# Tuning a minibinder against the mannose PTS EIIB domain

The target is the EIIB type-4 domain of the mannose-specific PTS EIIAB component from Escherichia coli O157:H7.

Target sequence: GPNDYMVIGLARIDDRLIHGQVATRWTKETNVSRIIVVSDEVAADTVRKTLLTQVAPPGVTAHVVDVAKMIRVYNNPKYAGERVMLLFTNPTDVERLVEGGVKITSVNVGGMAFRQGKTQVNNAVSVDEKDIEAFKKLNARGIELEVRKVSTDPKLKMMDLISK

Starting minibinder: DEEFKKRIQEANSPEFFEFLKKLAEEMKKEFGPDEEDDGGFSKWDDPGSPYFKKFKKKLKEYLDSQ

Predicted starting complex, target first:
């Protein structure tokens, strides 16, 4: 049928994950029923994982899974046709998910905080060499990589920001 | 409910995270291991589940005591 898999209403990188009214607005705009945090690191952190389930916007169920689990869930017919938001902390995990067969055509880069070892490429996004390599792989697959904090912002091209 | 979520997101202290660690251990003892299947989400993620409700209640009590 036309909805043999989950419908990915948004794939977003935001290392603050489910935070503030920005997450609420994105879930409303994309009409998703689930927010799925996809991160090996966060899924292994029982405290952070459980806390994230508590902060989902109204009418939305939050989940935290590692990449391998997300691939299994994506292929589970129980969830076929459900509209979901995927949240990632970095582009490496996005690339791993795509490599595993999850169909993503566009990635929104909402925030990647500065920290030691990263280069700030605009006010909201900092990257290291690992991040750059993952973005290049995603771009080579024809996946749109766009930078917006909120849906009403104009899109910036991620690849333009890392070419400098 | 929105104020509660805001308070959670603004809480960022070692004391808060130590409280969460102890709460998670207590909940594991009470509810046992996660019963999710390999291809499905944990049922404890459901806002209607007893796990979710108790975790929320305990978290709210902690925040209210601060």
């Amino acid at each position: 049928g036309p909805n043999d898999y989950m419908v990915i209403g948004l794939a977003r990188i935001d290392d603050r994950l489910i935070h503030g009214q920005v997450a609420t607005r994105w879930t409303k705009e994309t009409n998703v029923s689930r927010i799925i945090v996809v991160s090996d690191e966060v899924a292994a952190d029982t405290v952070r994982k459980t806390l994230l389930t508590q902060v989902a916007p109204p009418g939305v169920t939050a989940h935290v899974v590692d990449v391998a689990k997300m691939i299994r869930v994506y292929n589970n017919p129980k969830y076929a046709g459900e509209r979901v938001m995927l949240l990632f902390t970095n582009p490496t995990d996005v690339e791993r998910l795509v490599e595993g067969g999850v169909k993503i055509t566009s990635v929104n880069v909402g925030g990647m905080a500065f920290r030691q070892g990263k280069t700030q490429v605009n006010n909201a996004v900092s990257v290291d060499e690992k991040d750059i390599e993952a973005f290049k792989k995603l771009n080579a697959r024809g996946i749109e990589l766009e930078v917006r904090k909120v849906s009403t912002d104009p899109k910036l091209k991620m690849m333009d920001l890392i070419s400098k | 409910d929105e104020e509660f979520k805001k308070r959670i997101q603004e809480a960022n202290s070692p004391e808060f995270f130590e409280f969460l660690k102890k709460l998670a251990e207590e909940m594991k003892k009470e509810f046992g291991p996660d019963e999710e299947d390999d291809g499905g989400f944990s049922k404890w993620d459901d806002p209607g589940s007893p796990y979710f409700k108790k975790f929320k209640k305990k978290l709210k009590e902690y925040l209210d005591s601060q």

The binder's three helices lie against the target helix around Leu51 and its neighboring loops. A long binder loop sets Phe41 in a largely hydrophobic target pocket and runs past target Lys69 and His63. All structures and outcomes here are computed rather than measured, reflecting how a predictive model rates each variant's interface. Each variant is made from, and compared with, the baseline, meaning the best design so far.

## The long loop and its flanking helices

The first variant changes binder Lys5 to Tyr, Gly40 to Phe, Tyr51 to Gln and Phe52 to Ser. The modelled interface holds steady. In helix 1, Tyr5 still rests on target Val55, reaches Ile18 and Gly20, and hydrogen-bonds to the backbone of Val55 instead of Ala56. In helix 3, Ser52 gives up aromatic packing but hydrogen-bonds to target Gln54, so gains and losses may cancel.

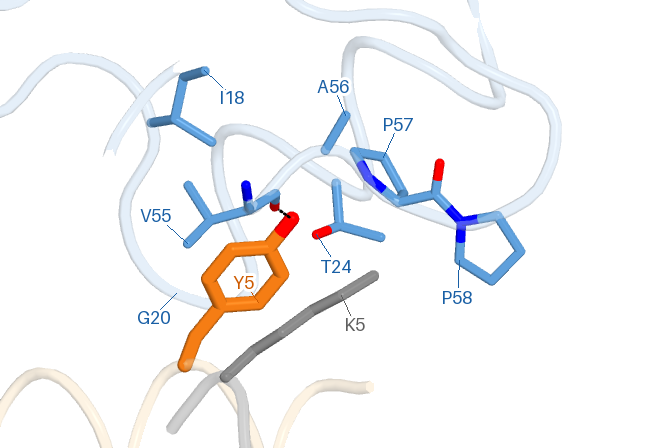
Binder Lys5 (gray) to Tyr (orange), with target residues including Ile18, Gly20 and Val55 in blue. Only one of the repeated predictions is pictured each time, with dashes for its possible hydrogen bonds; only those that persist from model to model count as bonds in the text.

With Glu2 to His, Gln9 to Trp, Gly39 to Ile and Phe41 to Glu, the modelled interface deteriorates sharply. The binder can no longer be placed reliably, so its new contacts are unknown. A likely cause is putting a carboxylate where Phe41 nestles among target Met6, Ile36, Val65 and Val73, although the other mutations may contribute.

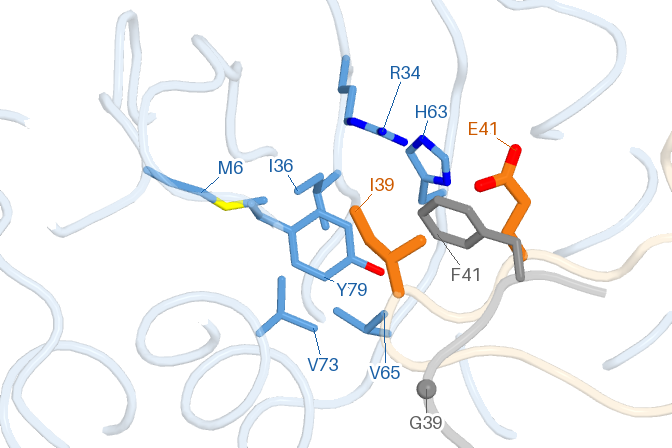
Gly39 to Ile and Phe41 to Glu, with the old binder overlaid on the new pose, near target Ile36, Val65 and Tyr79.

Pairing Asp45 to Glu with Lys56 to Ser leaves the modelled interface about the same. In the loop, the longer Glu45 keeps its hold on target His63 and reaches Thr53 and the Val64 backbone, while binder Ser56 hydrogen-bonds to target Gln54. Loss of the salt bridge from binder Glu36 to target Lys69 may offset these additions.

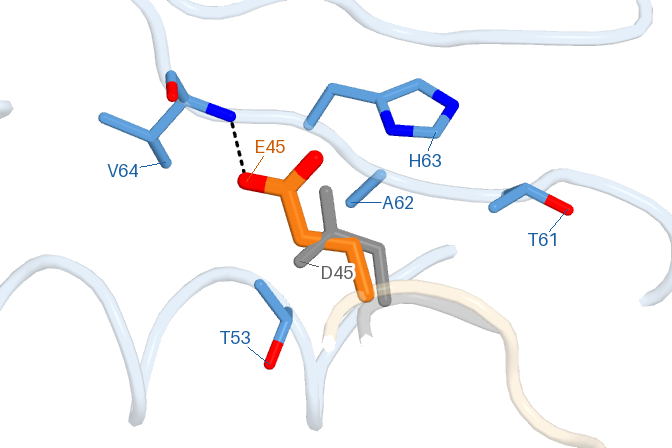
Asp45 to Glu beside target Thr53, His63 and Val64.

The modelled interface deteriorates under Glu35 to Asp, Glu36 to Asp, Pro47 to Tyr and Lys57 to Glu. The shorter Asp36 meets target Lys69 through a backbone hydrogen bond in place of the salt bridge, and Tyr47 loses proline's contact with target Thr61. Either loop change could be responsible, whereas binder positions 35 and 57 have no lasting contact before or after.

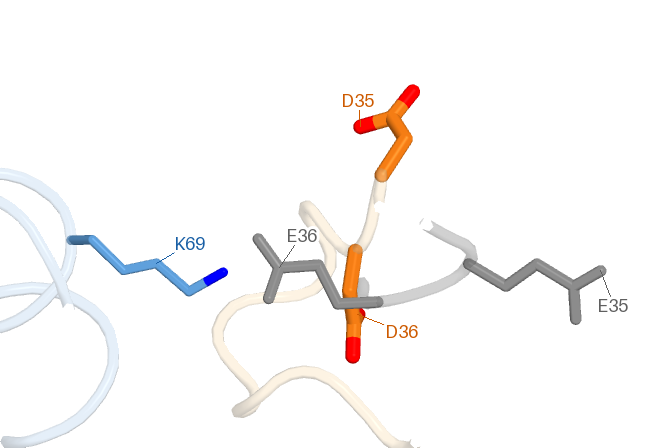
Glu36 to Asp and Glu35 to Asp, with target Lys69.

Next come Gln9 to Asn, Phe41 to Val, Pro47 to Asn and Phe55 to Ser, and the modelled interface deteriorates greatly. Val41 still touches target His63 and Val73 but no longer Met6, Arg34, Ile36 or Val65, suggesting that the pocket needs bulk as well as hydrophobicity. Blame may be shared, since binder Asn9 loses hydrogen bonds and Ser55 loses packing.

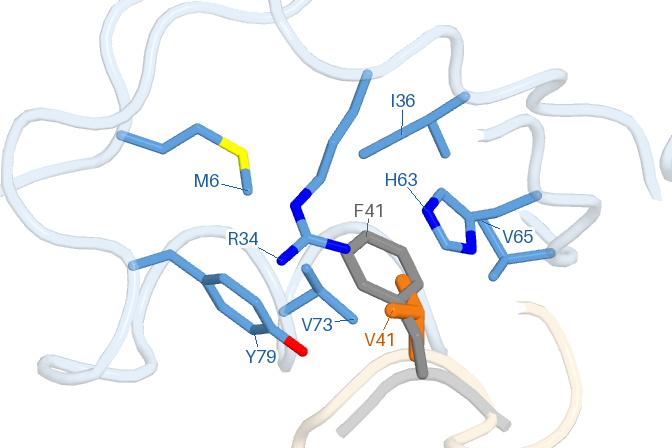
Phe41 to Val among target Met6, Ile36, His63, Val65 and Val73.

Asp38 to Glu alone makes little difference to the modelled interface. This loop residue goes from grazing target Arg72 to lying against it with a backbone hydrogen bond. Extra polar contacts may bring little when they merely replace contacts with water.

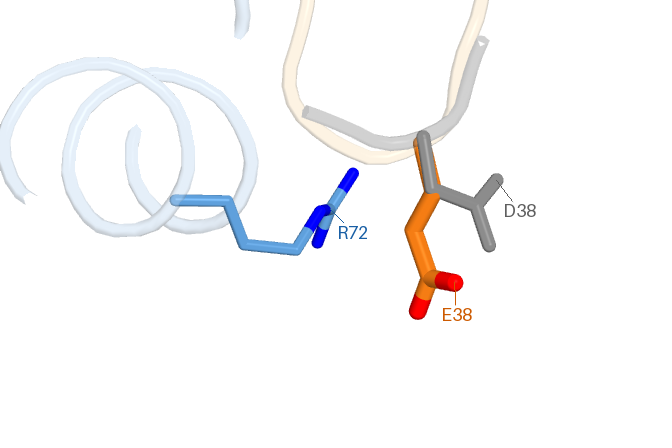
Asp38 to Glu next to target Arg72.

Combining Gln9 to Arg, Asp38 to Glu, Lys56 to Arg and Glu61 to Lys also leaves the modelled interface level. Binder Arg9 loses glutamine's hydrogen bonds to the target backbone at Ile18 and Gly20. Binder Arg56 forms new ones with target Gln54, perhaps compensating.

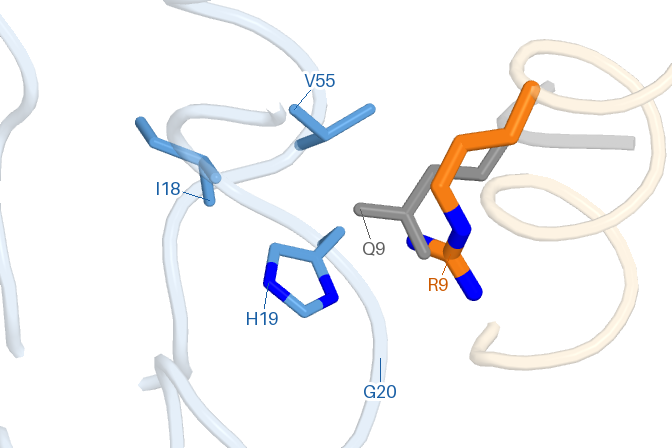
Gln9 to Arg near target Ile18, His19 and Gly20.

With Ile8 to Leu, Asp38 to Glu, Asp45 to Glu and Phe55 to Val, the modelled interface improves, and all four mutations enter the baseline. Leu8 covers target Leu51 and Val55 as isoleucine does, and Glu45 again reaches target Thr53 and Val64. The binder's smaller Val55 leaves target Thr50 but stays on Gln54, where binder Leu59 now joins it. Neither glutamate brings a gain in earlier variants, so the benefit may lie in the helix repacking or in the combination.

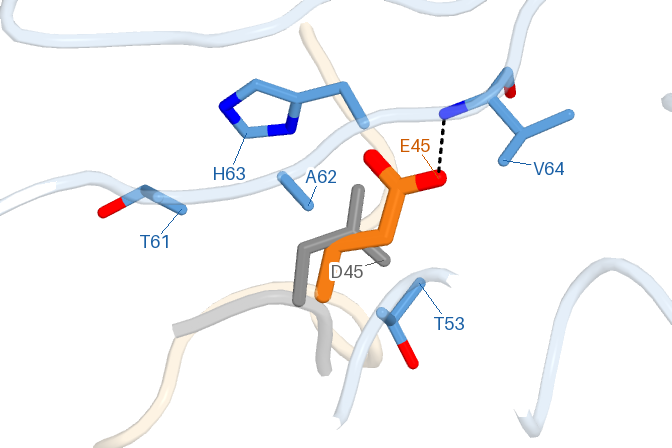
Asp45 to Glu, with target Thr53, His63 and Val64.

## Around target Gln54 and Arg72

Changing Lys56 to Phe in helix 3 leaves the modelled interface essentially unchanged. Like the lysine, the ring only brushes target Gln54, apparently finding no surface to bury itself against.

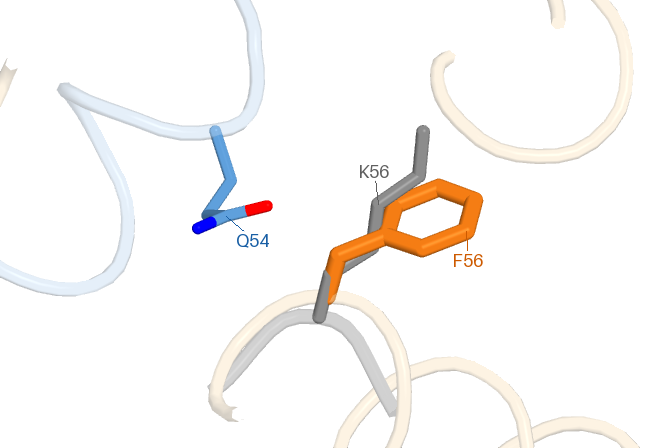
Lys56 to Phe near target Gln54.

The modelled interface is similarly indifferent to Gly39 to Tyr. The loop keeps its backbone hydrogen bond to target Asn76, and the ring leans on target Arg72, which also gains a salt bridge with binder Glu38. There seems to be room for bulk here, but little reward.

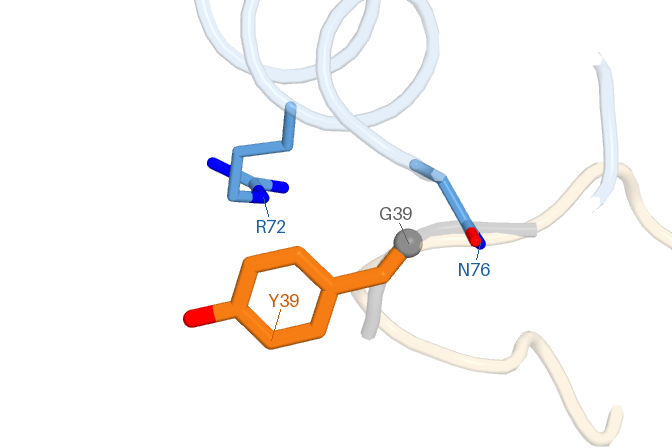
Gly39 to Tyr beside target Arg72 and Asn76.

After Ser49 to Asn and Lys56 to Ser, the modelled interface improves slightly, and both mutations are carried forward. Loop position 49 has no stable target contact either way, and Ser56 only skims target Gln54. Binder Lys5 and Leu8 pick up contacts with Gln54, but they also do so in the neutral Phe56 variant, so the contacts leave this small gain unexplained.

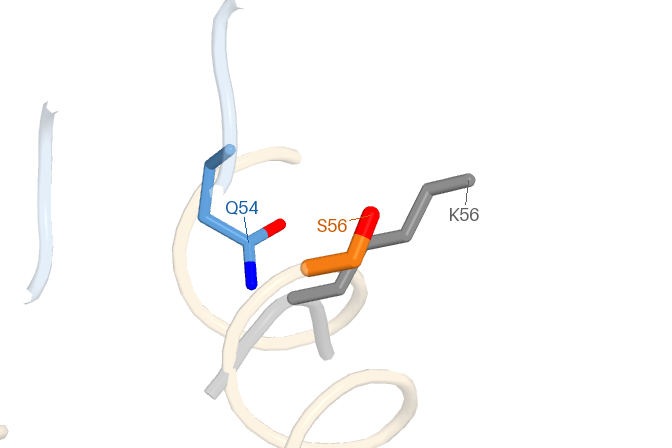
Lys56 to Ser near target Gln54.

When Glu45 to Asp accompanies Ser56 to Arg, the modelled interface deteriorates. Asp45 retains target His63 but falls short of Thr53 and the Val64 backbone. Arg56 hydrogen-bonds to target Gln54, while binder Lys5 and Leu8 lose contacts with that residue. Arg56 is tolerated in an earlier combination, making the shortened acid the likelier cause.

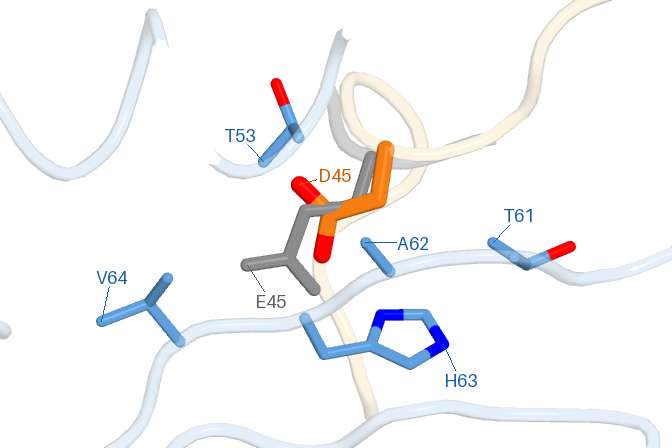
Glu45 to Asp beside target Thr53, His63 and Val64.

## Along the target helix and adjoining surfaces

Lys5 to Asn together with Leu59 to Asn makes the modelled interface deteriorate. Lysine's long chain lies across target Gln54, Val55 and Ala56 and hydrogen-bonds to the backbone there, while Leu59 rests on target Gln54. Both asparagines hardly reach the target, suggesting that they are too short or too polar.

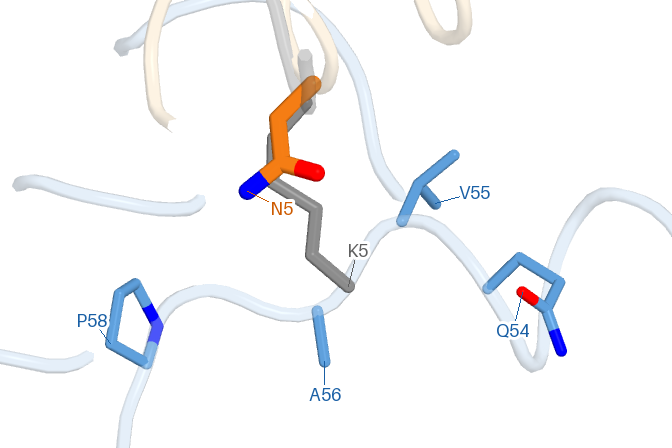
Lys5 to Asn near target Gln54, Val55 and Ala56.

Reversing a charge with Lys21 to Glu has no clear effect on the modelled interface. Either side chain lies against target Val47 from helix 2, probably through its methylene groups, which would make the charge unimportant.

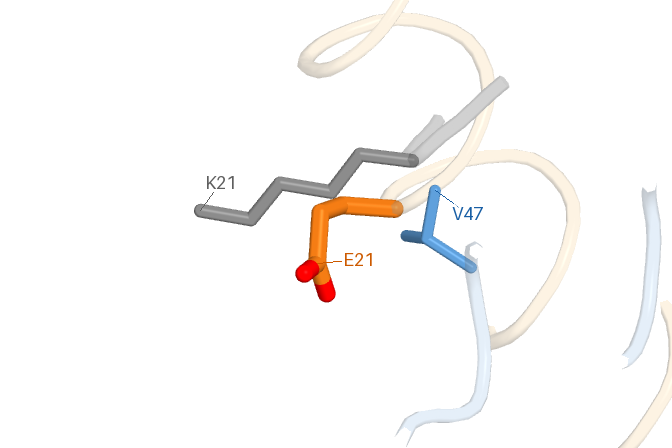
Lys21 to Glu next to target Val47.

The modelled interface deteriorates with Asn12 to Lys, Gly39 to Asp, Glu45 to Asp and binder Val55 to Phe. Asp39 gains a salt bridge to target Arg72, Phe55 regains target Thr50, and Lys12 stays clear of the target. However, Asp45 again loses target Thr53 and Val64, and binder Leu20 leaves target Leu51. The repeated pattern implicates position 45 without isolating it.

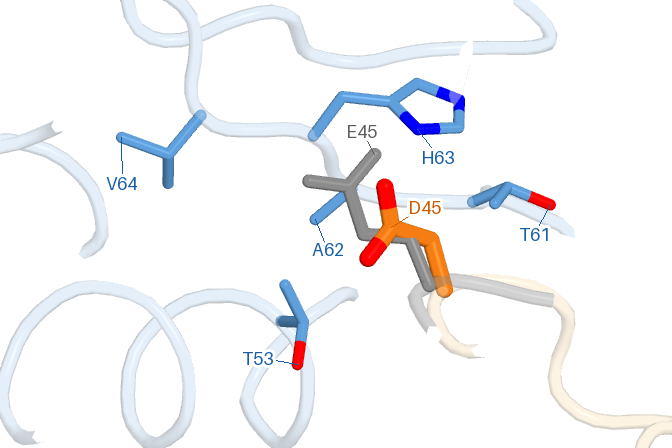
Glu45 to Asp, with target Thr53, His63 and Val64.

With the single mutation Ala24 to Leu, the modelled interface improves, giving a new baseline. Alanine scarcely reaches the target from helix 2, whereas leucine settles against target Thr46, Val47 and Thr50. It plausibly fills a gap, burying the methyl groups of the valine and both threonines.

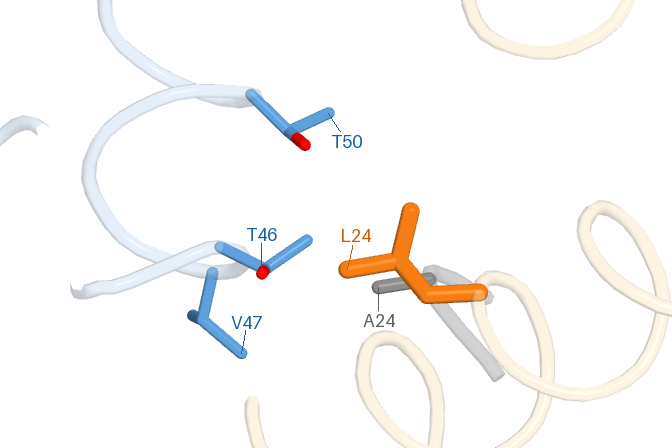
Ala24 to Leu beside target Thr46, Val47 and Thr50.

In a variant carrying Lys5 to Val, Glu36 to Trp, Glu38 to Gln and binder Val55 to Ala, the modelled interface deteriorates. Val5 touches target Val55, but its side chain cannot hydrogen-bond to Ala56. Trp36 trades the salt bridge with target Lys69 for packing, Ala55 nearly loses target Gln54, and Gln38 keeps the backbone bond to target Arg72. Any of the losses could matter.

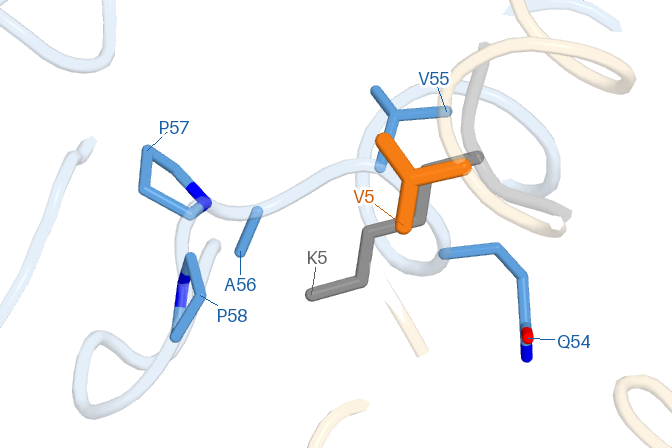
Lys5 to Val near target Val55 and Ala56.

## The interface as a whole

The best design is the Leu24 variant, whose modelled interface improves greatly over the start and is confidently predicted. It carries Ile8 to Leu, Ala24 to Leu, Asp38 to Glu, Asp45 to Glu, Ser49 to Asn, Phe55 to Val and Lys56 to Ser.

Final sequence: DEEFKKRLQEANSPEFFEFLKKLLEEMKKEFGPDEEDEGGFSKWEDPGNPYFKKVSKKLKEYLDSQ

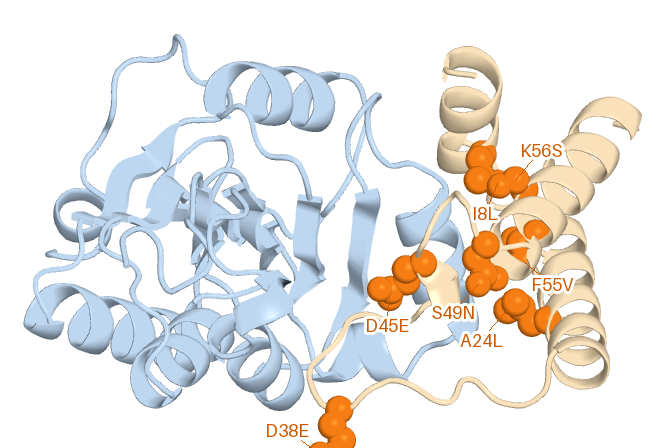
The final complex, with the target pale blue, the binder pale orange and the mutated side chains as orange spheres.

The predictions favor a large hydrophobic side chain like phenylalanine at binder position 41, filling the target pocket around Ile36, Val65 and Val73. They also favor nonpolar cover from target Thr46 to Val55, supplied by binder Leu8, Phe16, Leu20, Leu24, Phe52, Val55 and Leu59. Among these, only Leu24 has a benefit shown in isolation.

Polar positions appear to need reach: binder Glu45 extends to target Thr53, His63 and Val64, binder Glu36 to target Lys69, and binder Lys5 to the target backbone at Ala56, with tyrosine a tolerated alternative at position 5. Judging from combined mutations, it is best to avoid a charged or small residue at binder position 41, short side chains at 5, 36 and 45, and a small polar residue at 59. Added bulk at 39 or 56, or a reversed charge at 21, brings no predicted gain in binding.